# Swaps in a minibinder against RsfS

The binder covered a surface of the ribosomal silencing factor RsfS, from a Paracoccaceae bacterium, where strands meet an aromatic-rich helical stretch and loops carrying acidic residues. Every complex here was modeled, so both the structures and the binding outcomes are predictions rather than measurements.

Target sequence: MQEKSQKTLSTIRDCLEDNKAFDIIEIDLKGKTEEADFMLIATGSSKTQISAISQKVMIKLKKEKVLSKIEGIDNCDWVLIDAGDVILNLFKKEVRNFYDLEKFWGSSF

Starting binder: MSIEEFLEVIKKEMEEILEEMKEEGDKNAKKFEKIIEKMDELIEEPDHEKMKKIIKEMIEELEEVEKDDPLADEIERVKMELRFIYLQ

Computed backbone of the complex, before any changes:
Amino acid sequence: MQEKSQKTLSTIRDCLEDNKAFDIIEIDLKGKTEEADFMLIATGSSKTQISAISQKVMIKLKKEKVLSKIEGIDNCDWVLIDAGDVILNLFKKEVRNFYDLEKFWGSSF
Amino acid sequence: MSIEEFLEVIKKEMEEILEEMKEEGDKNAKKFEKIIEKMDELIEEPDHEKMKKIIKEMIEELEEVEKDDPLADEIERVKMELRFIYLQ
């Protein structure tokens, strides 16, 4: 069975890679929470690039009929896209370093 | 940074937002202050499921305050931070 979360994950990851987001990490949330299956964390080089990537992700998710929500687009130093089973966090480098979100999941073990 | 340390960062950010609301005569200051009071309940809550319930309520209330508020971007940031904890 193809799982919708795996397709959604691939769509977002491919979009990040195609548009040169960097330091892309994928966190498997299955068994840790029931709110989502995966989290993607990535870095954009500028607010403009983050905005462009975010808009392309939203367009692709809409084409795949994935209900999604976006937050942080006005500031674009941190954009969150909630695609249900997959959560994307896209940061400017300095904002990513401040929050250091991937370490929270290490402490959950 | 621990979850407890992160919650304290969020509470401090909310207190700074409230201070600005009071200085500007923001109509939402009283409602926002009530949401901050939930931060104290959240910080002291040992049960994970109850913690998530409190966070969900806070996010819903913040969405109402954010609407048409001149500090909408700052409030949105608090929502994003709480949502991350909610996923824990």

Helix 4 of the 88-residue binder ran from the target's E71 and G72, across W78, to F104 and W105. Helix 1 lay alongside, against the target's Y99 and F104. Each trial was built on and compared with the best design so far, called the working design.

## Helix 1 and the end of helix 4

Trial 1, I3P+V9H+A72F, made the binder more likely to bind, by the model. In helix 1, P3 kept isoleucine's contact with the target's F104 and added F109, while H9 reached the target's F98, where valine had made no lasting contact. Position 72, in helix 4, had no steady partner before or after. Wider coverage of the aromatic rings may have helped, though no swap was tested alone. All three entered the working design.

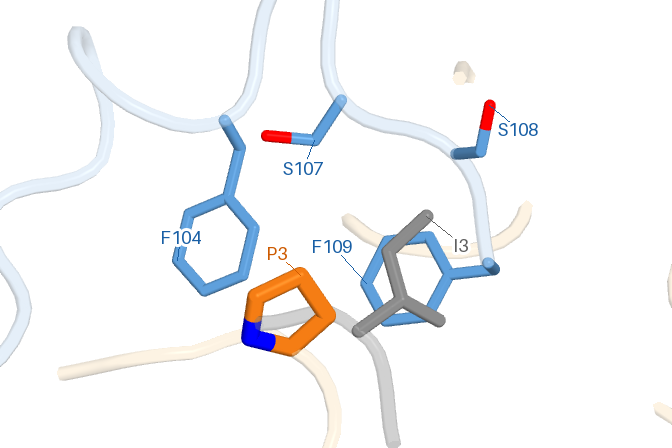
I3P near the target's F104, S107, S108 and F109, with the old side chain gray, the new one orange and target residues blue. The close-ups each come from a single predicted structure, whose polar contacts are dashed; the text goes by what most predictions agree on, which may be fewer bonds.

With L87H in trial 2, predicted binding became less likely. Leucine, at the end of helix 4, had rested against the target's E35, I87 and W105, and histidine kept only I87. A flat, polar ring probably suited this largely hydrophobic spot less well. Leucine stayed.

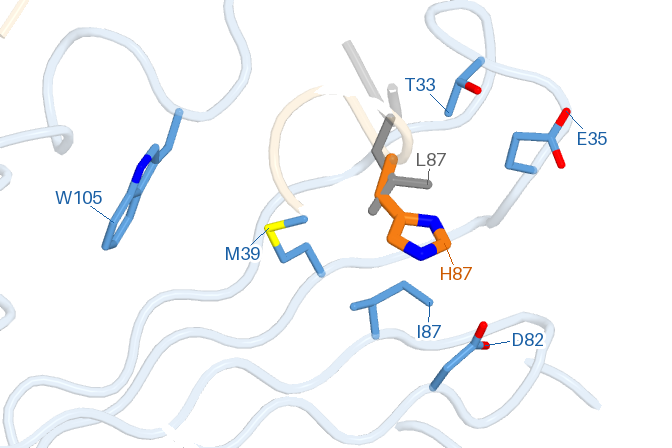
L87H among the target's T33, E35, M39, I87 and W105.

Trial 3 introduced F6M in helix 1, and the model rated binding more likely. Phenylalanine had touched the target's Y99 and F104, whereas methionine touched only Y99. The binder's F84 also shifted, leaving the target's F104 for W78 and N89. A flexible side chain may have let helix 4 settle closer to the strands. F6M was carried forward.

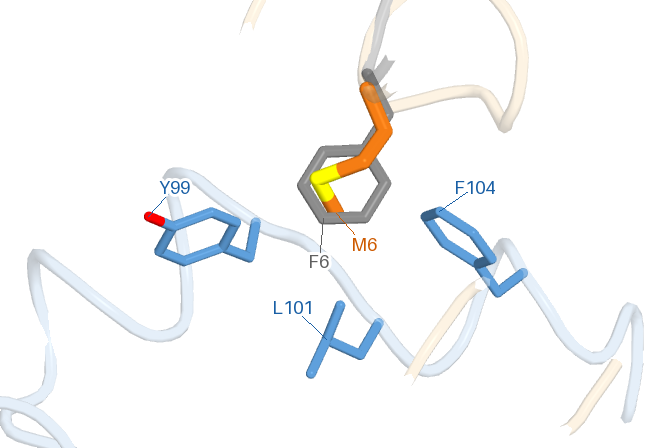
F6M beside the target's Y99, L101 and F104.

## Helix 4 along the target's loops and W78

P3V+E76H+Q88Y, in trial 4, left the design far less likely to bind in the model. V3 touched the target's F104 as proline had. In helix 4, E76 had lain against the target's E71 and hydrogen-bonded to the G72 backbone; histidine replaced this with a hydrogen bond to E71. At the binder's tail, Y88 leaned on the target's F104 and W105, which glutamine had only grazed. That extra contact did not rescue the combination, and it was dropped.

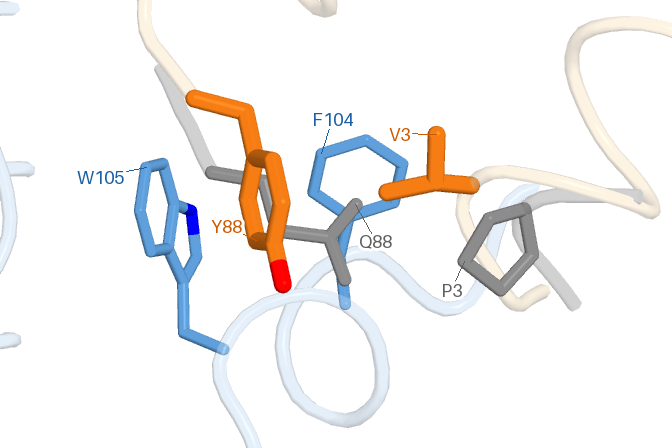
Q88Y and P3V with the target's F104 and W105.

Trial 5 tested E76Q, which lowered the predicted likelihood of binding. Glutamine preserved both the contact with the target's E71 and the hydrogen bond to G72, so the contacts did not explain the decline. A charged carboxylate may accept a backbone hydrogen bond better than an amide does. E76 was retained.

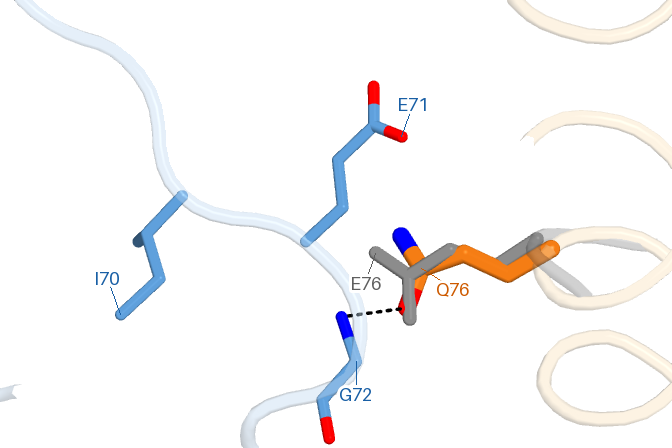
E76Q next to the target's I70, E71 and G72.

The model judged trial 6, D73G+M80R+Y86I, much less likely to bind. All three swaps lay in helix 4. G73 removed a like-charge pairing with the target's D74, but glycine tends to destabilize helices. Methionine had covered the target's E71, G72, W78 and V79; arginine lost G72 and V79 and reached L80, bringing charge into hydrophobic surroundings. I86 still touched the target's E35 but lacked tyrosine's hydrogen bond to it. Any of these could have contributed, and none was kept.

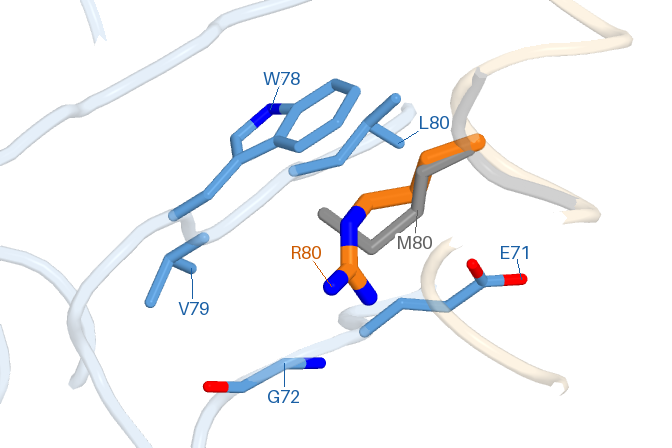
M80R against the target's E71, G72, W78, V79 and L80.

Trial 7 combined M6S+E76W+Q88E, and binding became far less likely by the model. The binder could not be placed reliably, so its new contacts were unknown. The swaps shortened the side chain facing the target's Y99, put a bulky ring beside its G72 and added charge near its F104 and W105. Their effects could not be separated, and the working design stood.

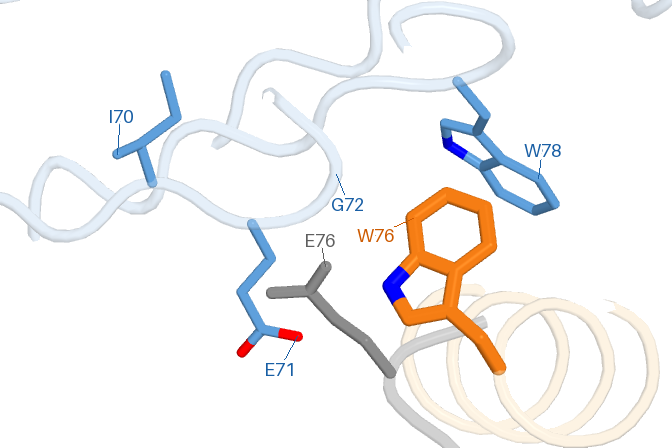
E76W near the target's I70, E71, G72 and W78.

After R77F in trial 8, the predicted chance of binding fell sharply. This helix 4 arginine had formed a salt bridge with the target's D77 while lying against W78. Phenylalanine kept W78 and added Y99 but could not pair with the acid, and the binder's E76 lost its hold on the target's E71 and G72. The salt bridge probably anchored this stretch of helix, and arginine remained.

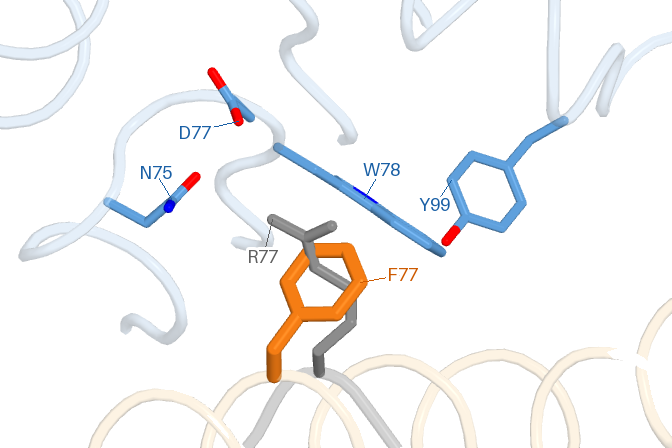
R77F with the target's N75, D77, W78 and Y99.

E81W, one helical turn along, made trial 9 far less likely to bind, according to the model. Glutamate had fitted against the target's W78 and Y99 and hydrogen-bonded to Y99. With tryptophan, no dependable arrangement of the complex emerged. The large ring may have crowded the site while giving up the hydrogen bond. The swap was discarded.

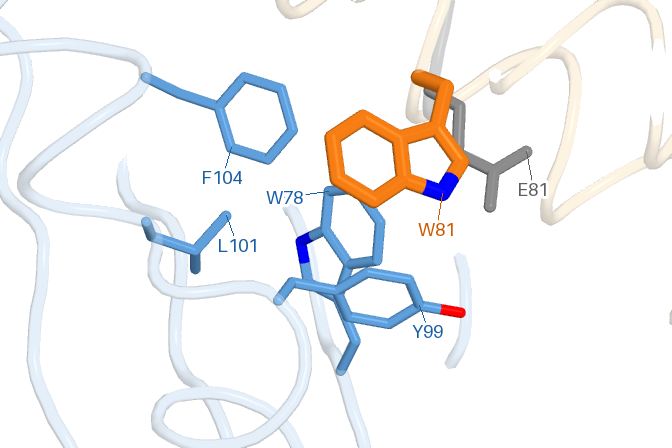
E81W among the target's W78, Y99, L101 and F104.

In trial 10, E76A brought a large drop in the modeled likelihood of binding. Alanine only brushed the target's E71 and lost the hydrogen bond to G72. The binder's F84 also slid from the target's W78 and N89 toward F104 and W105. Since glutamine had kept the bond and cost less, this contact probably helped position helix 4. E76 stayed.

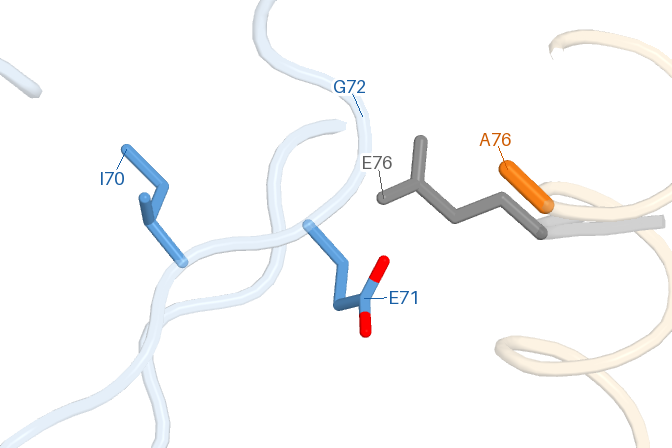
E76A beside the target's I70, E71 and G72.

## The hydrophobic patch beneath helix 4

Trial 11, E81D+F84W+L87V, came out much less likely to bind by the model, which could not settle on a placement. The swaps shortened the acid that had reached the target's Y99, enlarged the ring lying against its M39, W78, N89 and L101, and trimmed the side chain covering its I87 and W105. A poor fit at any of these sites was possible. None was adopted.

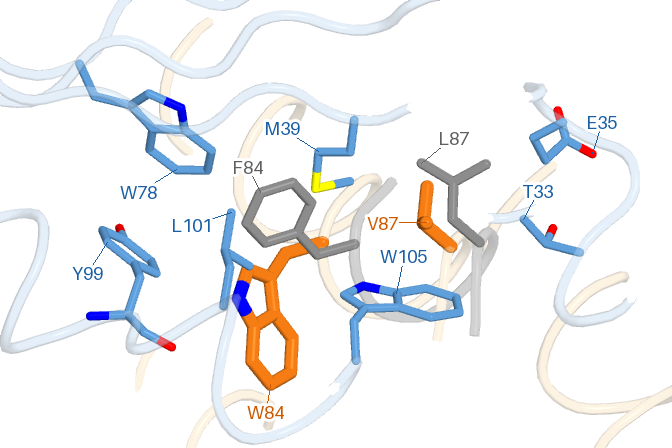
F84W and L87V near the target's M39, W78, L101 and W105.

F84Y, in trial 12, left the design about as likely to bind in the model. Tyrosine kept the target's L101 but left M39, W78 and N89, instead touching and hydrogen-bonding to W105. The binder's K52 gained a salt bridge with the target's E35, while the binder's Y86 lost its hydrogen bond there. Gains and losses seemed to cancel, and F84 remained.

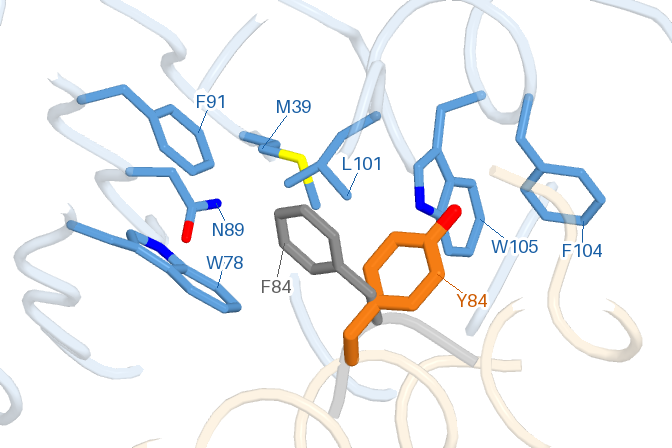
F84Y with the target's M39, W78, N89, L101 and W105.

Trial 13 tried F84Q, and the predicted likelihood of binding rose. Glutamine kept the target's W78 and L101, exchanged M39 for F104 and hydrogen-bonded to N89. The binder's K52 and Y86 changed as they had with tyrosine, so they were unlikely to explain the gain alone. A slimmer side chain that satisfied a polar group within this hydrophobic patch was the more plausible reason. F84Q joined the working design.

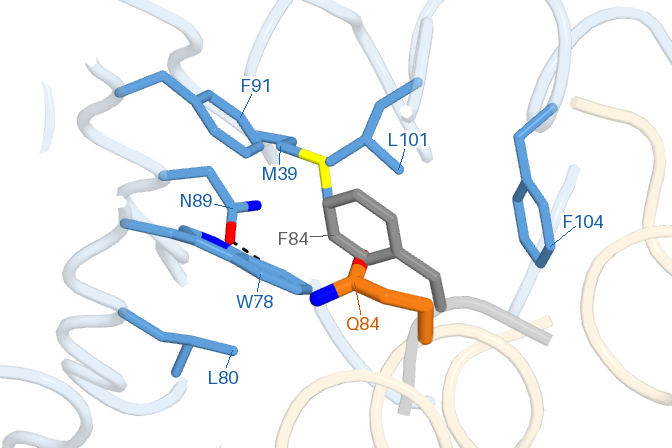
F84Q among the target's W78, N89, L101 and F104.

The model found M80I, trial 14, neither clearly more nor less likely to bind. Isoleucine kept the target's E71 and W78 and traded G72 and V79 for L80. Arginine had made the same trade in trial 6, so that shift alone probably did not cause the earlier drop. The site appeared to tolerate another aliphatic shape, but methionine was kept.

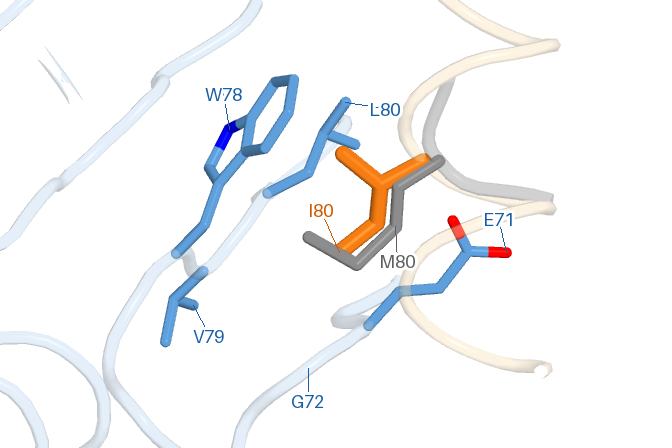
M80I against the target's E71, G72, W78, V79 and L80.

## The edges of the interface

Trial 15 placed I59R in helix 3, with little change in the predicted chance of binding. Isoleucine had no regular target partner, and arginine formed a salt bridge with the target's E71. However, the binder's R83 left E71 for the target's D82. The new bridge seemed to replace an existing one, and the swap was not kept.

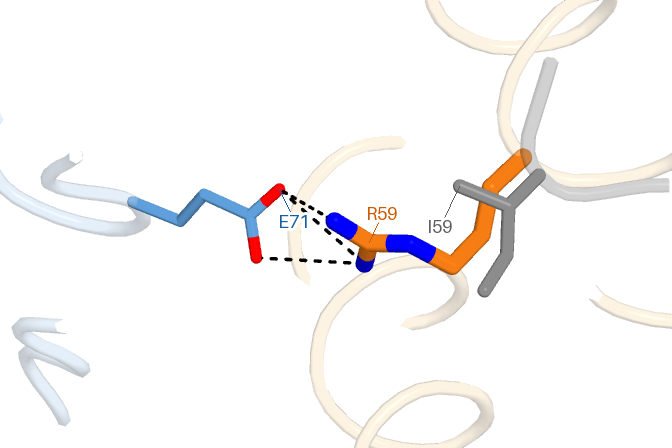
I59R and the target's E71.

By the model, K67N+E76N+Q88P made trial 16 far less likely to bind. Loop position 67 had no lasting target contact either way. The shorter N76 hardly reached the target's E71 and lost the G72 hydrogen bond. In the working design, Q88 now hydrogen-bonded to the target's backbone at F104 and S107; proline lost those bonds but still touched F104 and W105. Both ends of helix 4 may therefore have loosened, and the set was dropped.

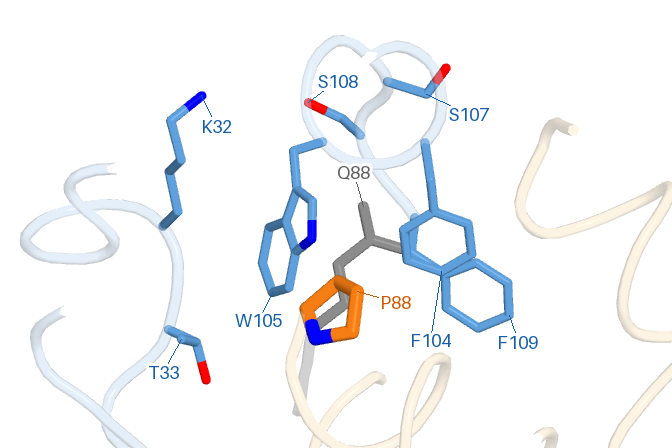
Q88P near the target's F104, W105, S107 and F109.

S2N, in trial 17, left predicted binding about as likely as before. Serine and asparagine, just ahead of helix 1, both only skimmed the target's F104 and S107, so little probably depended on this position. Serine stayed.

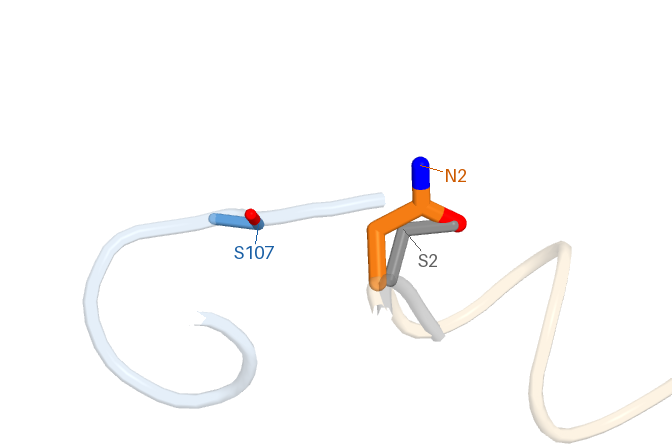
S2N beside the target's S107.

For trial 18, E76H+R83K+Q88I, the model considered binding less likely. H76 again hydrogen-bonded to the target's E71 instead of G72. In helix 4, K83 kept arginine's contact with the target's L80 but paired with D82 instead of E71. I88 touched the target's F104 and F109 and bonded to T33 through its backbone, losing W105 and glutamine's hydrogen bonds. The new contacts apparently did not repay the losses, and no swap was retained.

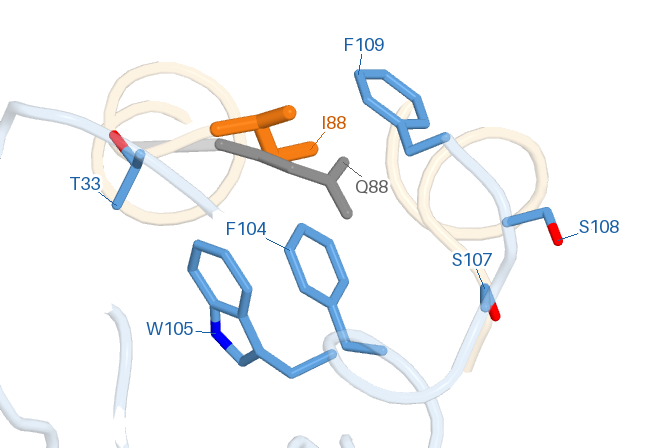
Q88I with the target's T33, F104, W105 and F109.

Trial 19, I85L, produced no clear change in the modeled likelihood of binding. Both side chains, late in helix 4, rested against the target's F104 and F109, suggesting that either shape could cover these rings. Isoleucine remained.

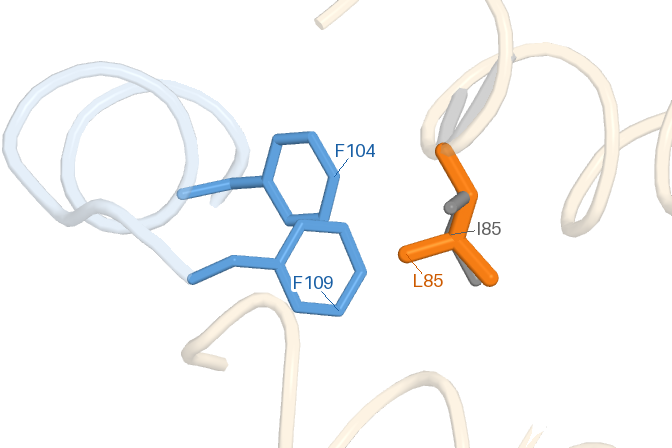
I85L against the target's F104 and F109.

## What the target favors

The best design came from trial 13 and carried I3P+F6M+V9H+A72F+F84Q. By the model, it was far more likely to bind than the starting design, and its interface was predicted with confidence.

Final binder: MSPEEMLEHIKKEMEEILEEMKEEGDKNAKKFEKIIEKMDELIEEPDHEKMKKIIKEMIEELEEVEKDDPLFDEIERVKMELRQIYLQ

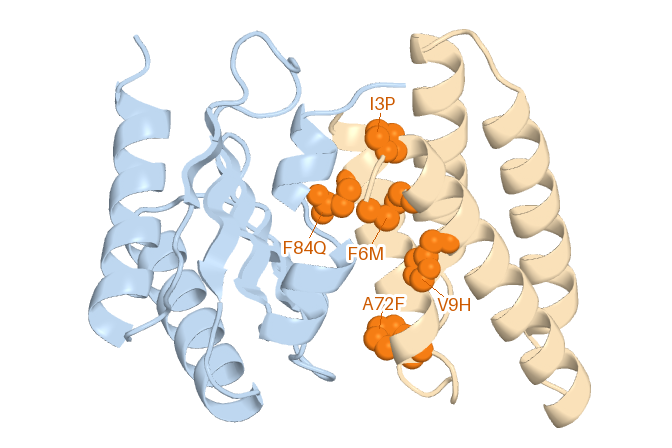
The whole final complex, with the target pale blue, the binder pale orange and side chains that differ from the start as orange spheres.

The predictions favored a helix 4 that combined hydrophobic contact with well-placed polar groups. On the binder, that meant glutamate at 76 for the target's G72 backbone, arginine at 77 for its D77, glutamate at 81 for its Y99, and glutamine at 84 for its N89. Leucine was preferred to histidine at 87, while 80 accepted methionine or isoleucine and 85 isoleucine or leucine. The binder's R83 and Q88 also made polar contacts, but were only changed alongside other swaps.

In helix 1, the model preferred methionine to phenylalanine at 6, which ended up against the target's F104. The binder's P3 and H9 covered neighboring aromatic rings, though their benefit was seen only together with A72F.

The predictions argued against replacing the binder's E76, or exchanging its R77 or E81 for an aromatic residue. An additional arginine facing the target's E71 offered no clear predicted gain. Even on this aromatic-rich surface, the model favored side chains that fitted and met their polar partners over added bulk.